The target is a Lactamase_B domain-containing protein from Rhabditida.

Target sequence, possibly a single domain of the protein: MRAARIYRPYRKLSPHIEVWKTPGHTQHDLSVLVHDVASYGTMAIVGDLIPSEALISEKRDALDEESVWDSAIKRQNANLIICMADWIVPGHGQPFRVLPHYRQKAGCTRLLAQRHNAVKI

Starting minibinder sequence: RRRRRRRRLEETETDGERTERITYEDDDDDDDDDDDLALEMTLTERSDGSESFSVRVFDADDPDGGALVHIVYYSNPAHVAIFRRILLQ

Modelled complex:
């Protein structure tokens, strides 16, 4: 019974490991953030939330995403990850560094403030 | 009473493959309904020196339910760095 609990978008498994709820490709997708990785900083393992660096580096909306659960929510959660991570392990391809202009396109200042305020239900 | 987090490191060797697996379980046993998450991260070294890497996150009460699965048949330094960060917890 969880009626009294505040909704939490993530769980900390350890001081450096967080599991985030990041629906979009499916309604149950999770991403793992690992903080303080030597040489890499914060790394996010995101599965098909972000299938490749091309999704971020090109101006492709919807991106031919057949069979996704919700493309708008997927984009919102992908942008949140882009704002929190220094490196991303995508669903397909090699890990890549989050470049500053990826964060500008994601609108990080506004997005992080909105996420922080929207937790009470 | 303090919330318990459990880490388990397992090492196996079969047919020349050596596997290290780290399992984290968040034992959020505060009588709420859904919080036994598990993370399983595996690094396998094969006899030719190549490495593979996998991550699974799942509900410990429903381990076949899956919520994140990531498998790479060849690791690179970034995957190994993640594994080592977790190992040093």
């Amino acid at each position: 019974m969880r009626a009294a609990r505040i909704y939490r978008p993530y769980r900390k498994l350890s001081p450096h490991i967080e599991v985030w709820k990041t629906p979009g490709h499916t309604q149950h997708d999770l991403s793992v953030l690992v903080h303080d990785v030597a040489s890499y900083g914060t790394m996010a393992i995101v599965g098909d939330l972000i299938p490749s660096e091309a999704l971020i580096s090109e101006k492709r909306d919807a991106l031919d995403e057949e069979s996704v659960w919700d493309s708008a929510i997927k984009r919102q959660n992908a942008n949140l990850i882009i704002c929190m991570a220094d490196w991303i392990v995508p669903g397909h391809g090699q890990p890549f560094r989050v470049l500053p202009h990826y964060r500008q396109k994601a609108g990080c200042t506004r997005l992080l403030a909105q996420r922080h305020n929207a937790v009470k239900i | 009473r303090r919330r318990r987090r459990r880490r388990r490191l397992e090492e196996t060797e079969t047919d020349g493959e050596r596997t290290e697996r780290i399992t984290y379980e968040d034992d959020d046993d505060d009588d709420d309904d859904d919080d036994d998450l598990a993370l399983e991260m595996t690094l396998t070294e094969r006899s030719d020196g190549s490495e593979s890497f996998s991550v699974r996150v799942f509900d410990a009460d429903d381990p076949d339910g899956g919520a994140l699965v990531h498998i790479v048949y060849y690791s690179n330094p970034a995957h190994v760095a993640i594994f080592r960060r977790i190992l040093l917890q």

The effect of each substitution is inferred from how a structure prediction model rates the interface, so structures and outcomes alike are computed rather than measured.

What does V72->A do in the binder's fifth strand, where the valine has no lasting contact with the target? This candidate is predicted to bind more tightly and becomes the running best, so A72 is carried forward. The alanine makes no lasting contact either, while binder L68 loses touch with target L30 and binder I82 with target V34. The contacts do not explain the gain.

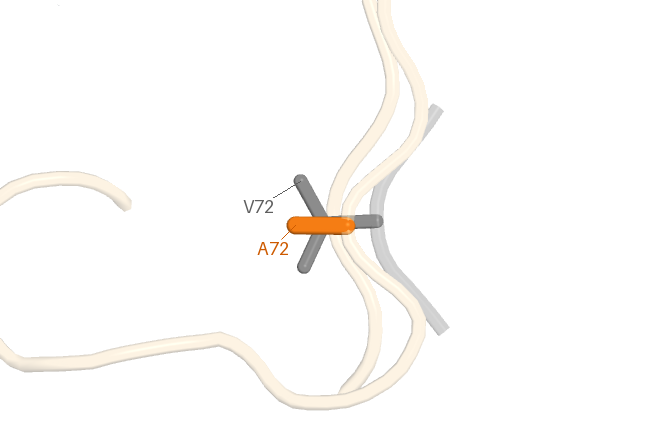
V72->A has no target residue near enough to draw; close-ups show the old side chain in gray, the new one in orange and any target residues in blue. Dashes in these pictures mark polar contacts in a single prediction; some don't hold up in repeat predictions, and the text doesn't count them.

How about R5->Y in the first strand? The arginine rests on target L13 and hydrogen-bonds to the backbone of target K12. Predicted affinity is essentially unchanged, and the running best stays. The tyrosine gives up the hydrogen bond but lies along target L13, S14 and P15, so broader packing may offset the lost polar contact.

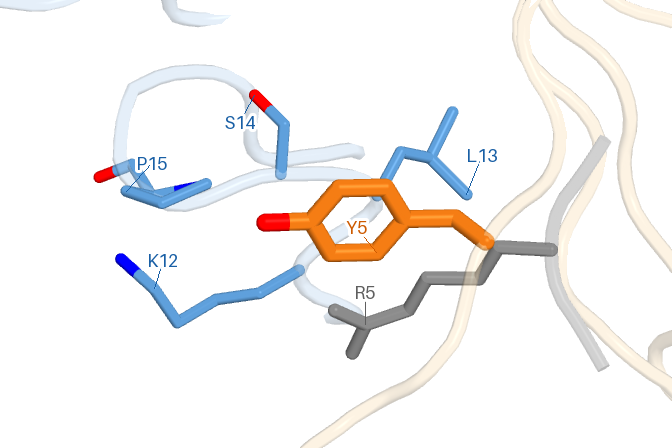
R5->Y beside target K12, L13, S14 and P15.

What if R5->Y comes with D34->E and H70->P? Binder R5 touches target K12 and L13, and loop residue D34 forms a salt bridge with target K21. H70, in the fifth strand, sits against target I45 and V89 and hydrogen-bonds to the backbone of P90. The result is a large predicted loss. The tyrosine meets target L13 and S14, the glutamate pairs with target R8 and R11, and the proline keeps none of the histidine's contacts. Proline also fits poorly in strands, making it the likeliest cause, though this candidate cannot separate the effects.

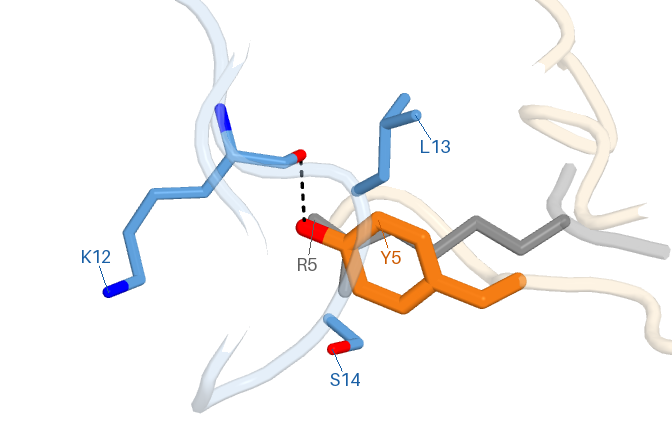
R5->Y with target K12, L13 and S14.

How do Y24->H, V69->I and R85->Q fare together? Binder Y24 leans on target I17, binder V69 has no regular partner, and R85 in the binder's helix lies across target H16, V34 and V37. Predicted affinity decreases. The histidine still touches target I17, the isoleucine reaches target L30, and the glutamine moves to target Y40 as the binder changes position. No single substitution can be blamed.

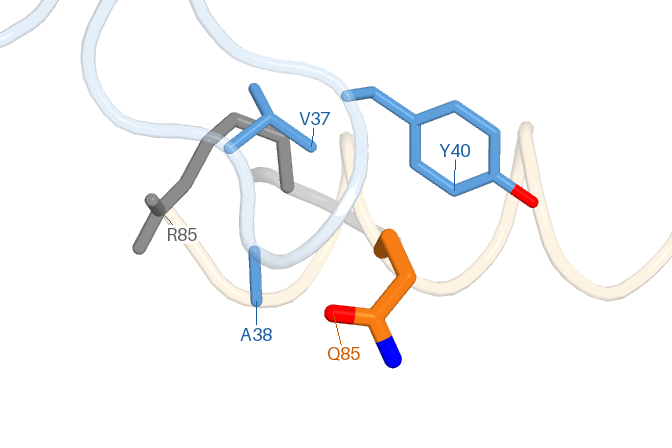
R85->Q near target V37, A38 and Y40, with the old binder overlaid on the new pose.

What happens with D26->V in the second strand? The aspartate forms a salt bridge with target R11 and touches L13. The candidate is predicted to bind more weakly. Valine still contacts both residues but cannot pair with the arginine's positive charge, which suggests that an acid is worth more here than a small nonpolar group.

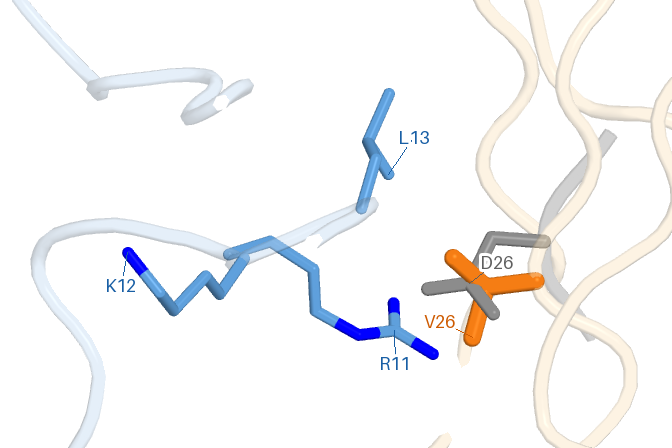
D26->V next to target R11, K12 and L13.

What comes of combining R5->Y, S75->I and I82->A? Binder R5 contacts target K12 and L13, loop residue S75 has no stable contact, and I82 in the helix nestles against target M43 and I45. Predicted affinity decreases sharply. In a shifted pose, the tyrosine covers target L13 through P15, the new isoleucine grazes target Q94, and the alanine meets target Y40. Losing the hydrophobic packing of binder I82 is a plausible cause, although it is not tested alone here.

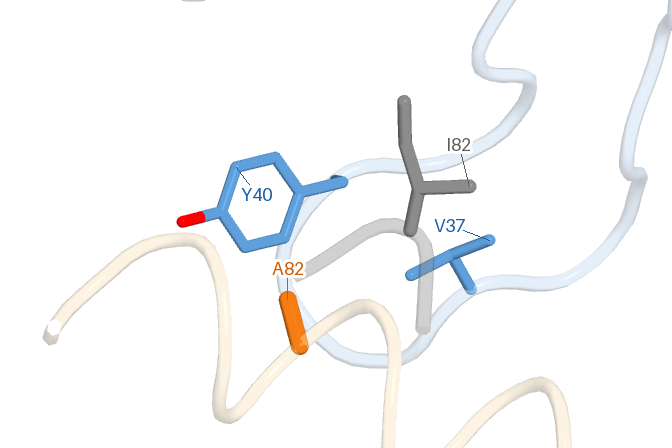
I82->A near target V37 and Y40, with the old binder superimposed on the new pose.

And H79->I, at a helix position where histidine rests on target P95? It is predicted to diminish binding greatly. The isoleucine keeps that contact and adds target V89, but elsewhere binder D26 loses its salt bridge to target R11 and binder Y24 leaves target I17. A branched side chain here may gain local packing at the expense of the fit across the interface.

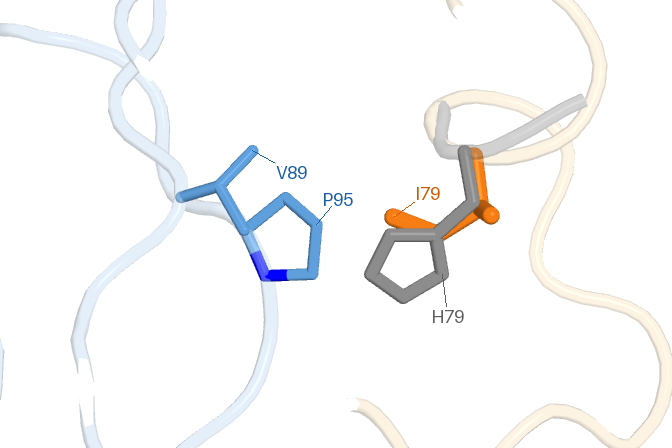
H79->I with target V89 and P95.

What does D34->L do to the binder's acidic loop, where the aspartate pairs with target K21? This is a predicted loss. Leucine lies against target R11 and K21, and its backbone hydrogen-bonds to R11, but the salt bridge is gone and binder A67 and L68 lose packing on target L30 and V32. This basic patch probably suits a negative charge better than a hydrocarbon.

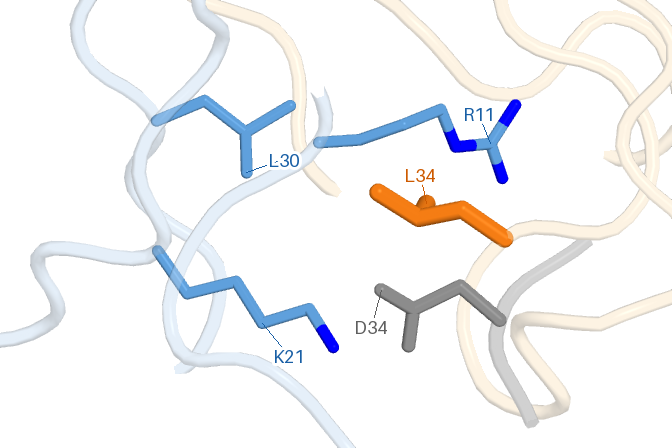
D34->L among target R11, K21 and L30.

How does the design respond to R3->M? The binder's arginine sits close to target R11, putting like charges together. Predicted affinity decreases. Methionine removes that apparent repulsion but finds no lasting contact, and binder A67 and L68 again lose packing. The local chemistry does not account for the result.

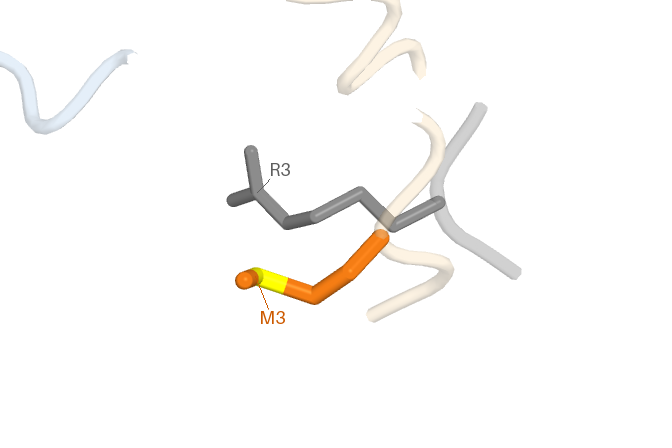
R3->M, with the old binder overlaid on the new pose and no target residue near enough to draw.

What about P77->W at the start of the helix, where proline only brushes target Y40? The candidate is predicted to bind more weakly. Despite its size, tryptophan finds no consistent partner, and the binder shifts, breaking the salt bridge between its D34 and target K21. The proline may matter more for shaping the start of the helix than for touching the target.

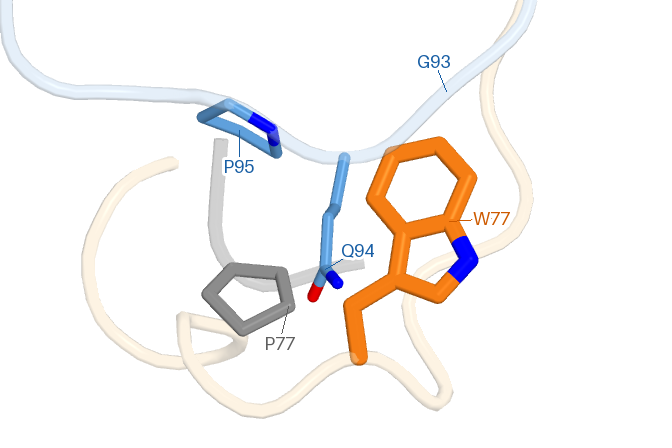
P77->W near target G93, Q94 and P95, with the old binder laid over the new pose.

Where do D31->E, F53->Y and P77->L lead? Binder D31 has no stable contact, while binder F53 and P77 just graze target I45 and Y40, respectively. Together they bring a large predicted loss. The replacements touch the target as little as the originals, so their own contacts offer no explanation. Elsewhere, binder R5 loses its hydrogen bond to target K12 and binder D34 its salt bridge to target K21, suggesting an indirect effect.

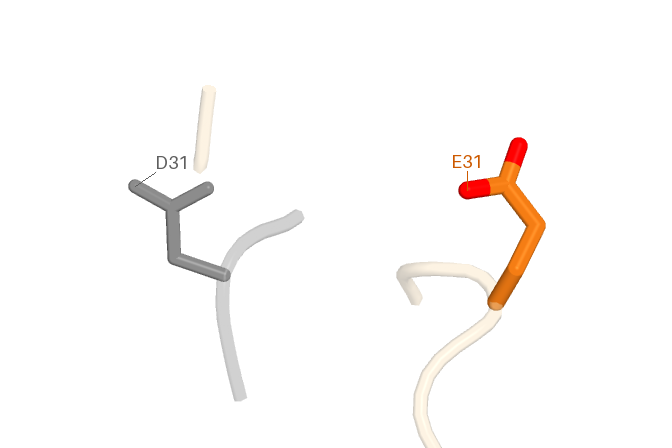
D31->E, with the old binder superimposed on the new pose and no target residue within drawing range.

What does R85->Q do alone, replacing the arginine that spans target H16, V34 and V37? Predicted binding holds about level, and the substitution is not kept. The pose shifts, bringing glutamine to target Y40 and switching binder D34 from target K21 to R8. New contacts may compensate for old ones. The earlier loss with Y24->H and V69->I therefore probably arises from those substitutions or from the combination.

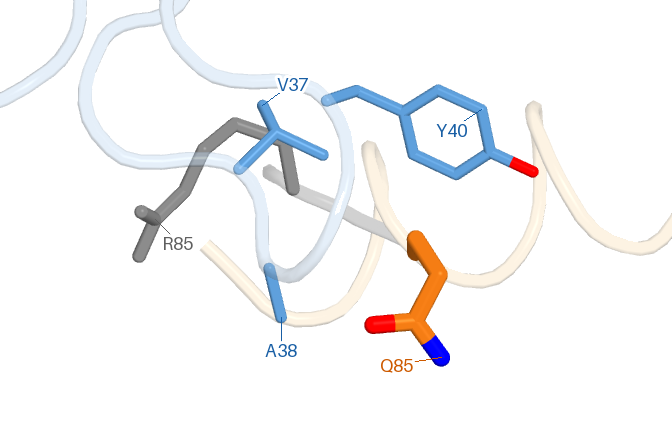
R85->Q beside target V37, A38 and Y40, with the old binder overlaid on the new pose.

How do H70->P, N76->D and I86->A work out? Binder H70 engages target I45, V89 and P90, binder N76 hydrogen-bonds to target Q94 and touches P95, and binder I86 sits on target I17 and V34. This candidate is predicted to bind far more weakly. The binder moves, leaving the proline without a steady contact, the aspartate only skimming target Q94 and the alanine against target V37. Each substitution gives up interactions, so any of them could contribute.

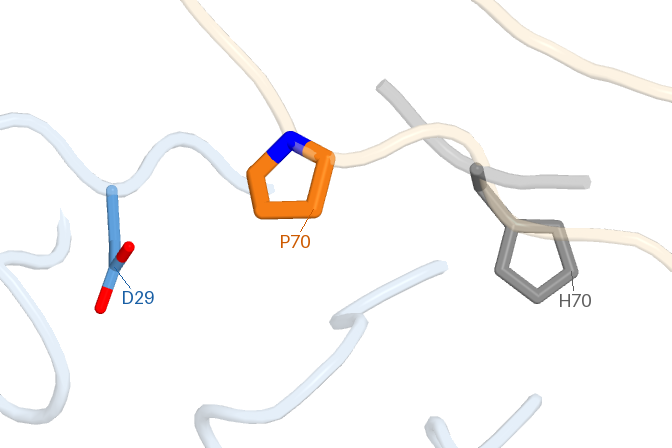
H70->P near target D29, with the old binder laid over the new pose.

What happens when D26->F, V57->Y and A67->Y add aromatic rings to the strands? Binder D26 pairs with target R11 and touches L13, while binder V57 and A67 both meet target L30. Predicted affinity falls steeply. The phenylalanine contacts target R11 and L13 without a salt bridge, binder Y57 touches target V19 and L30, and binder Y67 turns to target H28. The pose shifts, perhaps because the rings crowd a snug surface, and the lost charge pair probably adds to the cost.

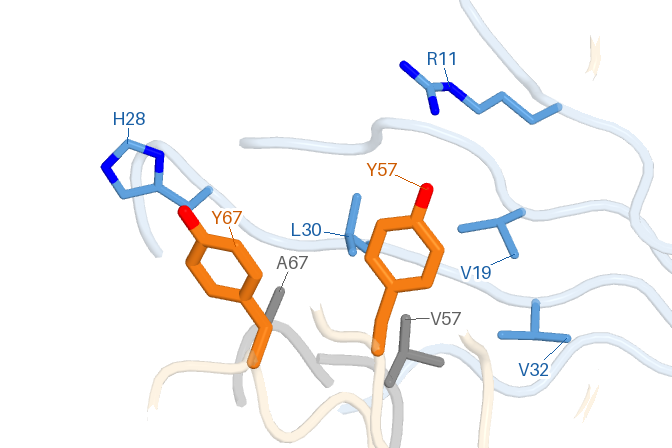
A67->Y and V57->Y with target R11, V19, H28, L30 and V32.

What is the effect of I82->A by itself, at the helix position that packs against target M43 and I45? It is a large predicted loss. Alanine touches target Y40 and M43 but no longer reaches I45, and the binder settles differently. A methyl group appears too small for this hydrophobic patch, which could also explain the earlier loss with R5->Y and S75->I.

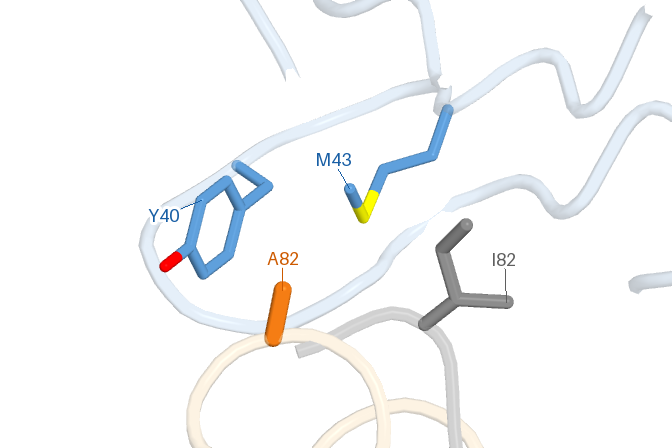
I82->A beside target Y40 and M43, with the old binder superimposed on the new pose.

How does L39->I fare in the third strand, where leucine contacts target L13 and V32? It is predicted to diminish binding. Isoleucine keeps the same partners, although binder D34 loses its salt bridge to target K21. Branching closer to the backbone may alter the fit, but the contacts give no clear reason.

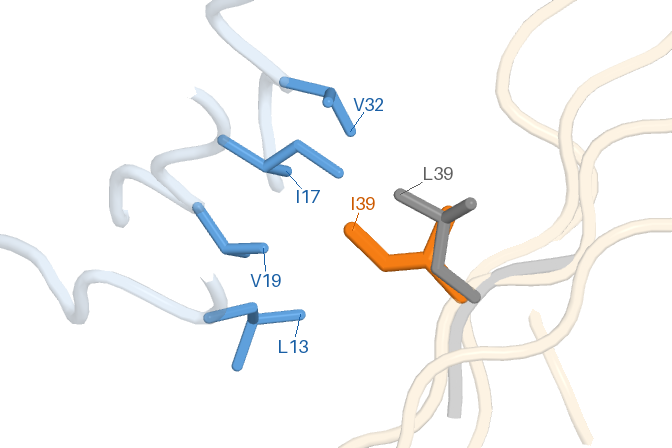
L39->I among target L13, I17, V19 and V32.

What about R5->I, D27->E and R85->K together? Binder R5 touches target L13 and hydrogen-bonds to the K12 backbone, binder D27 has no regular partner, and binder R85 lies over target H16, V34 and V37. Predicted affinity increases, and all three substitutions join A72 in the running best. The isoleucine stays on target L13 without the hydrogen bond, and the glutamate makes no lasting contact. The lysine keeps the arginine's partners and adds target D36, including a hydrogen bond to its backbone. That bond may help, but the credit belongs to the set, which gains even though binder D34 loses its salt bridge to target K21.

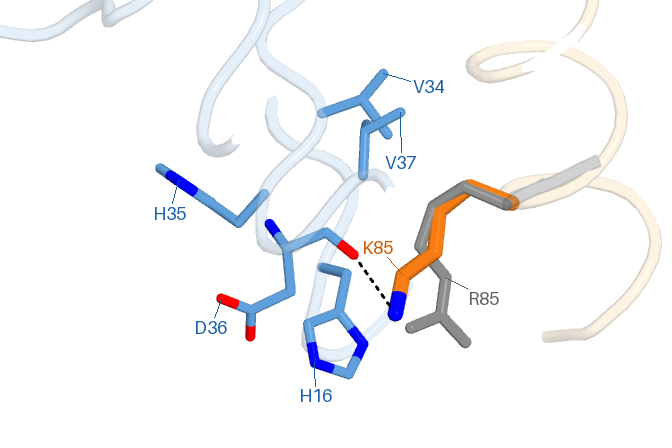
R85->K with target H16, V34, H35, D36 and V37.

How does I82->A behave in this new running best, where the isoleucine still sits on target M43 and I45? The candidate is predicted to bind much more weakly. Alanine now touches only target Y40, and as the binder shifts, the backbone hydrogen bond between its A67 and target L30 breaks. The larger side chain seems to help hold the whole binder in place.

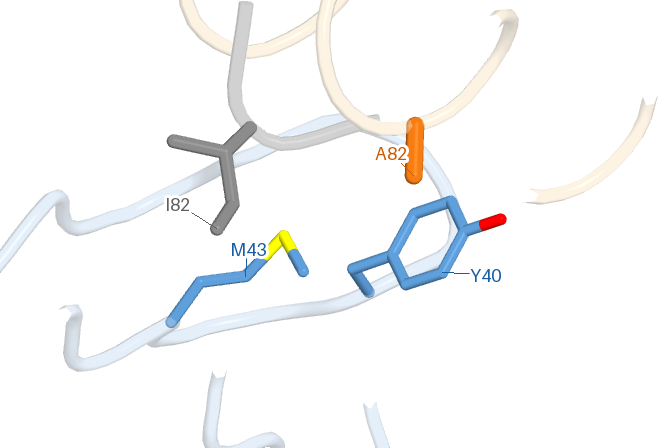
I82->A near target Y40 and M43, with the old binder overlaid on the new pose.

And H70->P on its own, replacing the histidine that rests on target I45 and V89 and hydrogen-bonds to the P90 backbone? Predicted affinity decreases greatly. Proline loses those contacts, nearby binder A67 loses its backbone hydrogen bond to target L30, and binder L68 leaves target V32. With a constrained backbone and no amide hydrogen, proline probably distorts the strand as well as removing a useful side chain. This fits both earlier candidates that carry it.

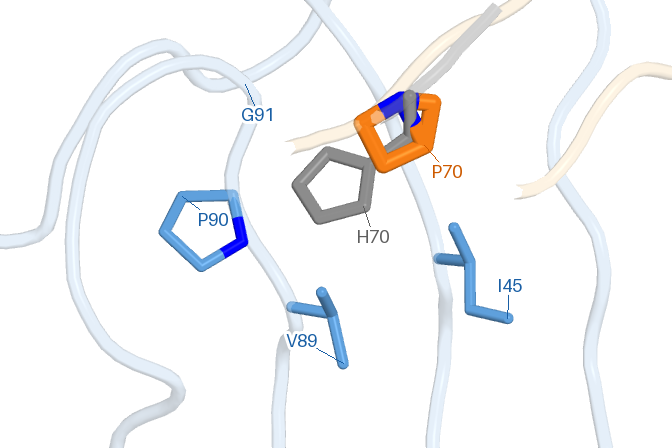
H70->P with target I45, V89, P90 and G91.

The best design overall carries V72->A, R5->I, D27->E and R85->K. It is predicted to bind far more tightly than the starting minibinder, and its interface is modelled with confidence.

Final sequence: RRRRIRRRLEETETDGERTERITYEDEDDDDDDDDDLALEMTLTERSDGSESFSVRVFDADDPDGGALVHIAYYSNPAHVAIFRKILLQ

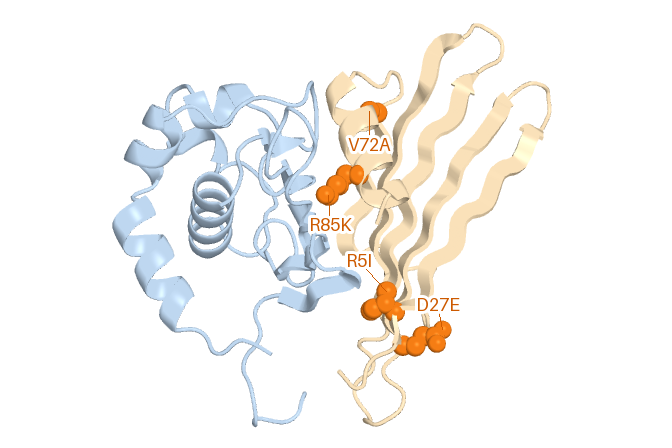
The final complex, with the target in pale blue, the binder in pale orange and the side chains that differ from the start as orange spheres.

So what does this target want from a binder? The predictions favor well-fitted nonpolar packing on its strands, supported by specific polar contacts. The clearest preferences are in the binder's helix and fifth strand: a substantial hydrophobic side chain like I82 against target M43 and I45, histidine at 70 against target I45, V89 and P90, and histidine over isoleucine at 79 beside target P95. Leucine is preferred to isoleucine at binder position 39, facing target L13 and V32. The best design also keeps compact V57 and A67 against target L30, with the alanine making a backbone hydrogen bond to it.

Around that core, the predictions favor an acid at binder position 26 to pair with target R11, and alanine over valine at 72, for reasons the contacts do not reveal. Binder K85, reaching the backbone of target D36, is favored in the company of I5 and E27. Binder N76 on target Q94 and binder I86 on target I17 and V34 also remain, though neither is tested alone.

The changes to avoid in the binder, by these predictions, are proline at 70, alanine at 82, nonpolar replacements for the acids at 26 and 34, and probably several added aromatic rings along the strands. Even binder R3 and P77, which appear to offer the target little, fare better in the predictions than the replacements tried.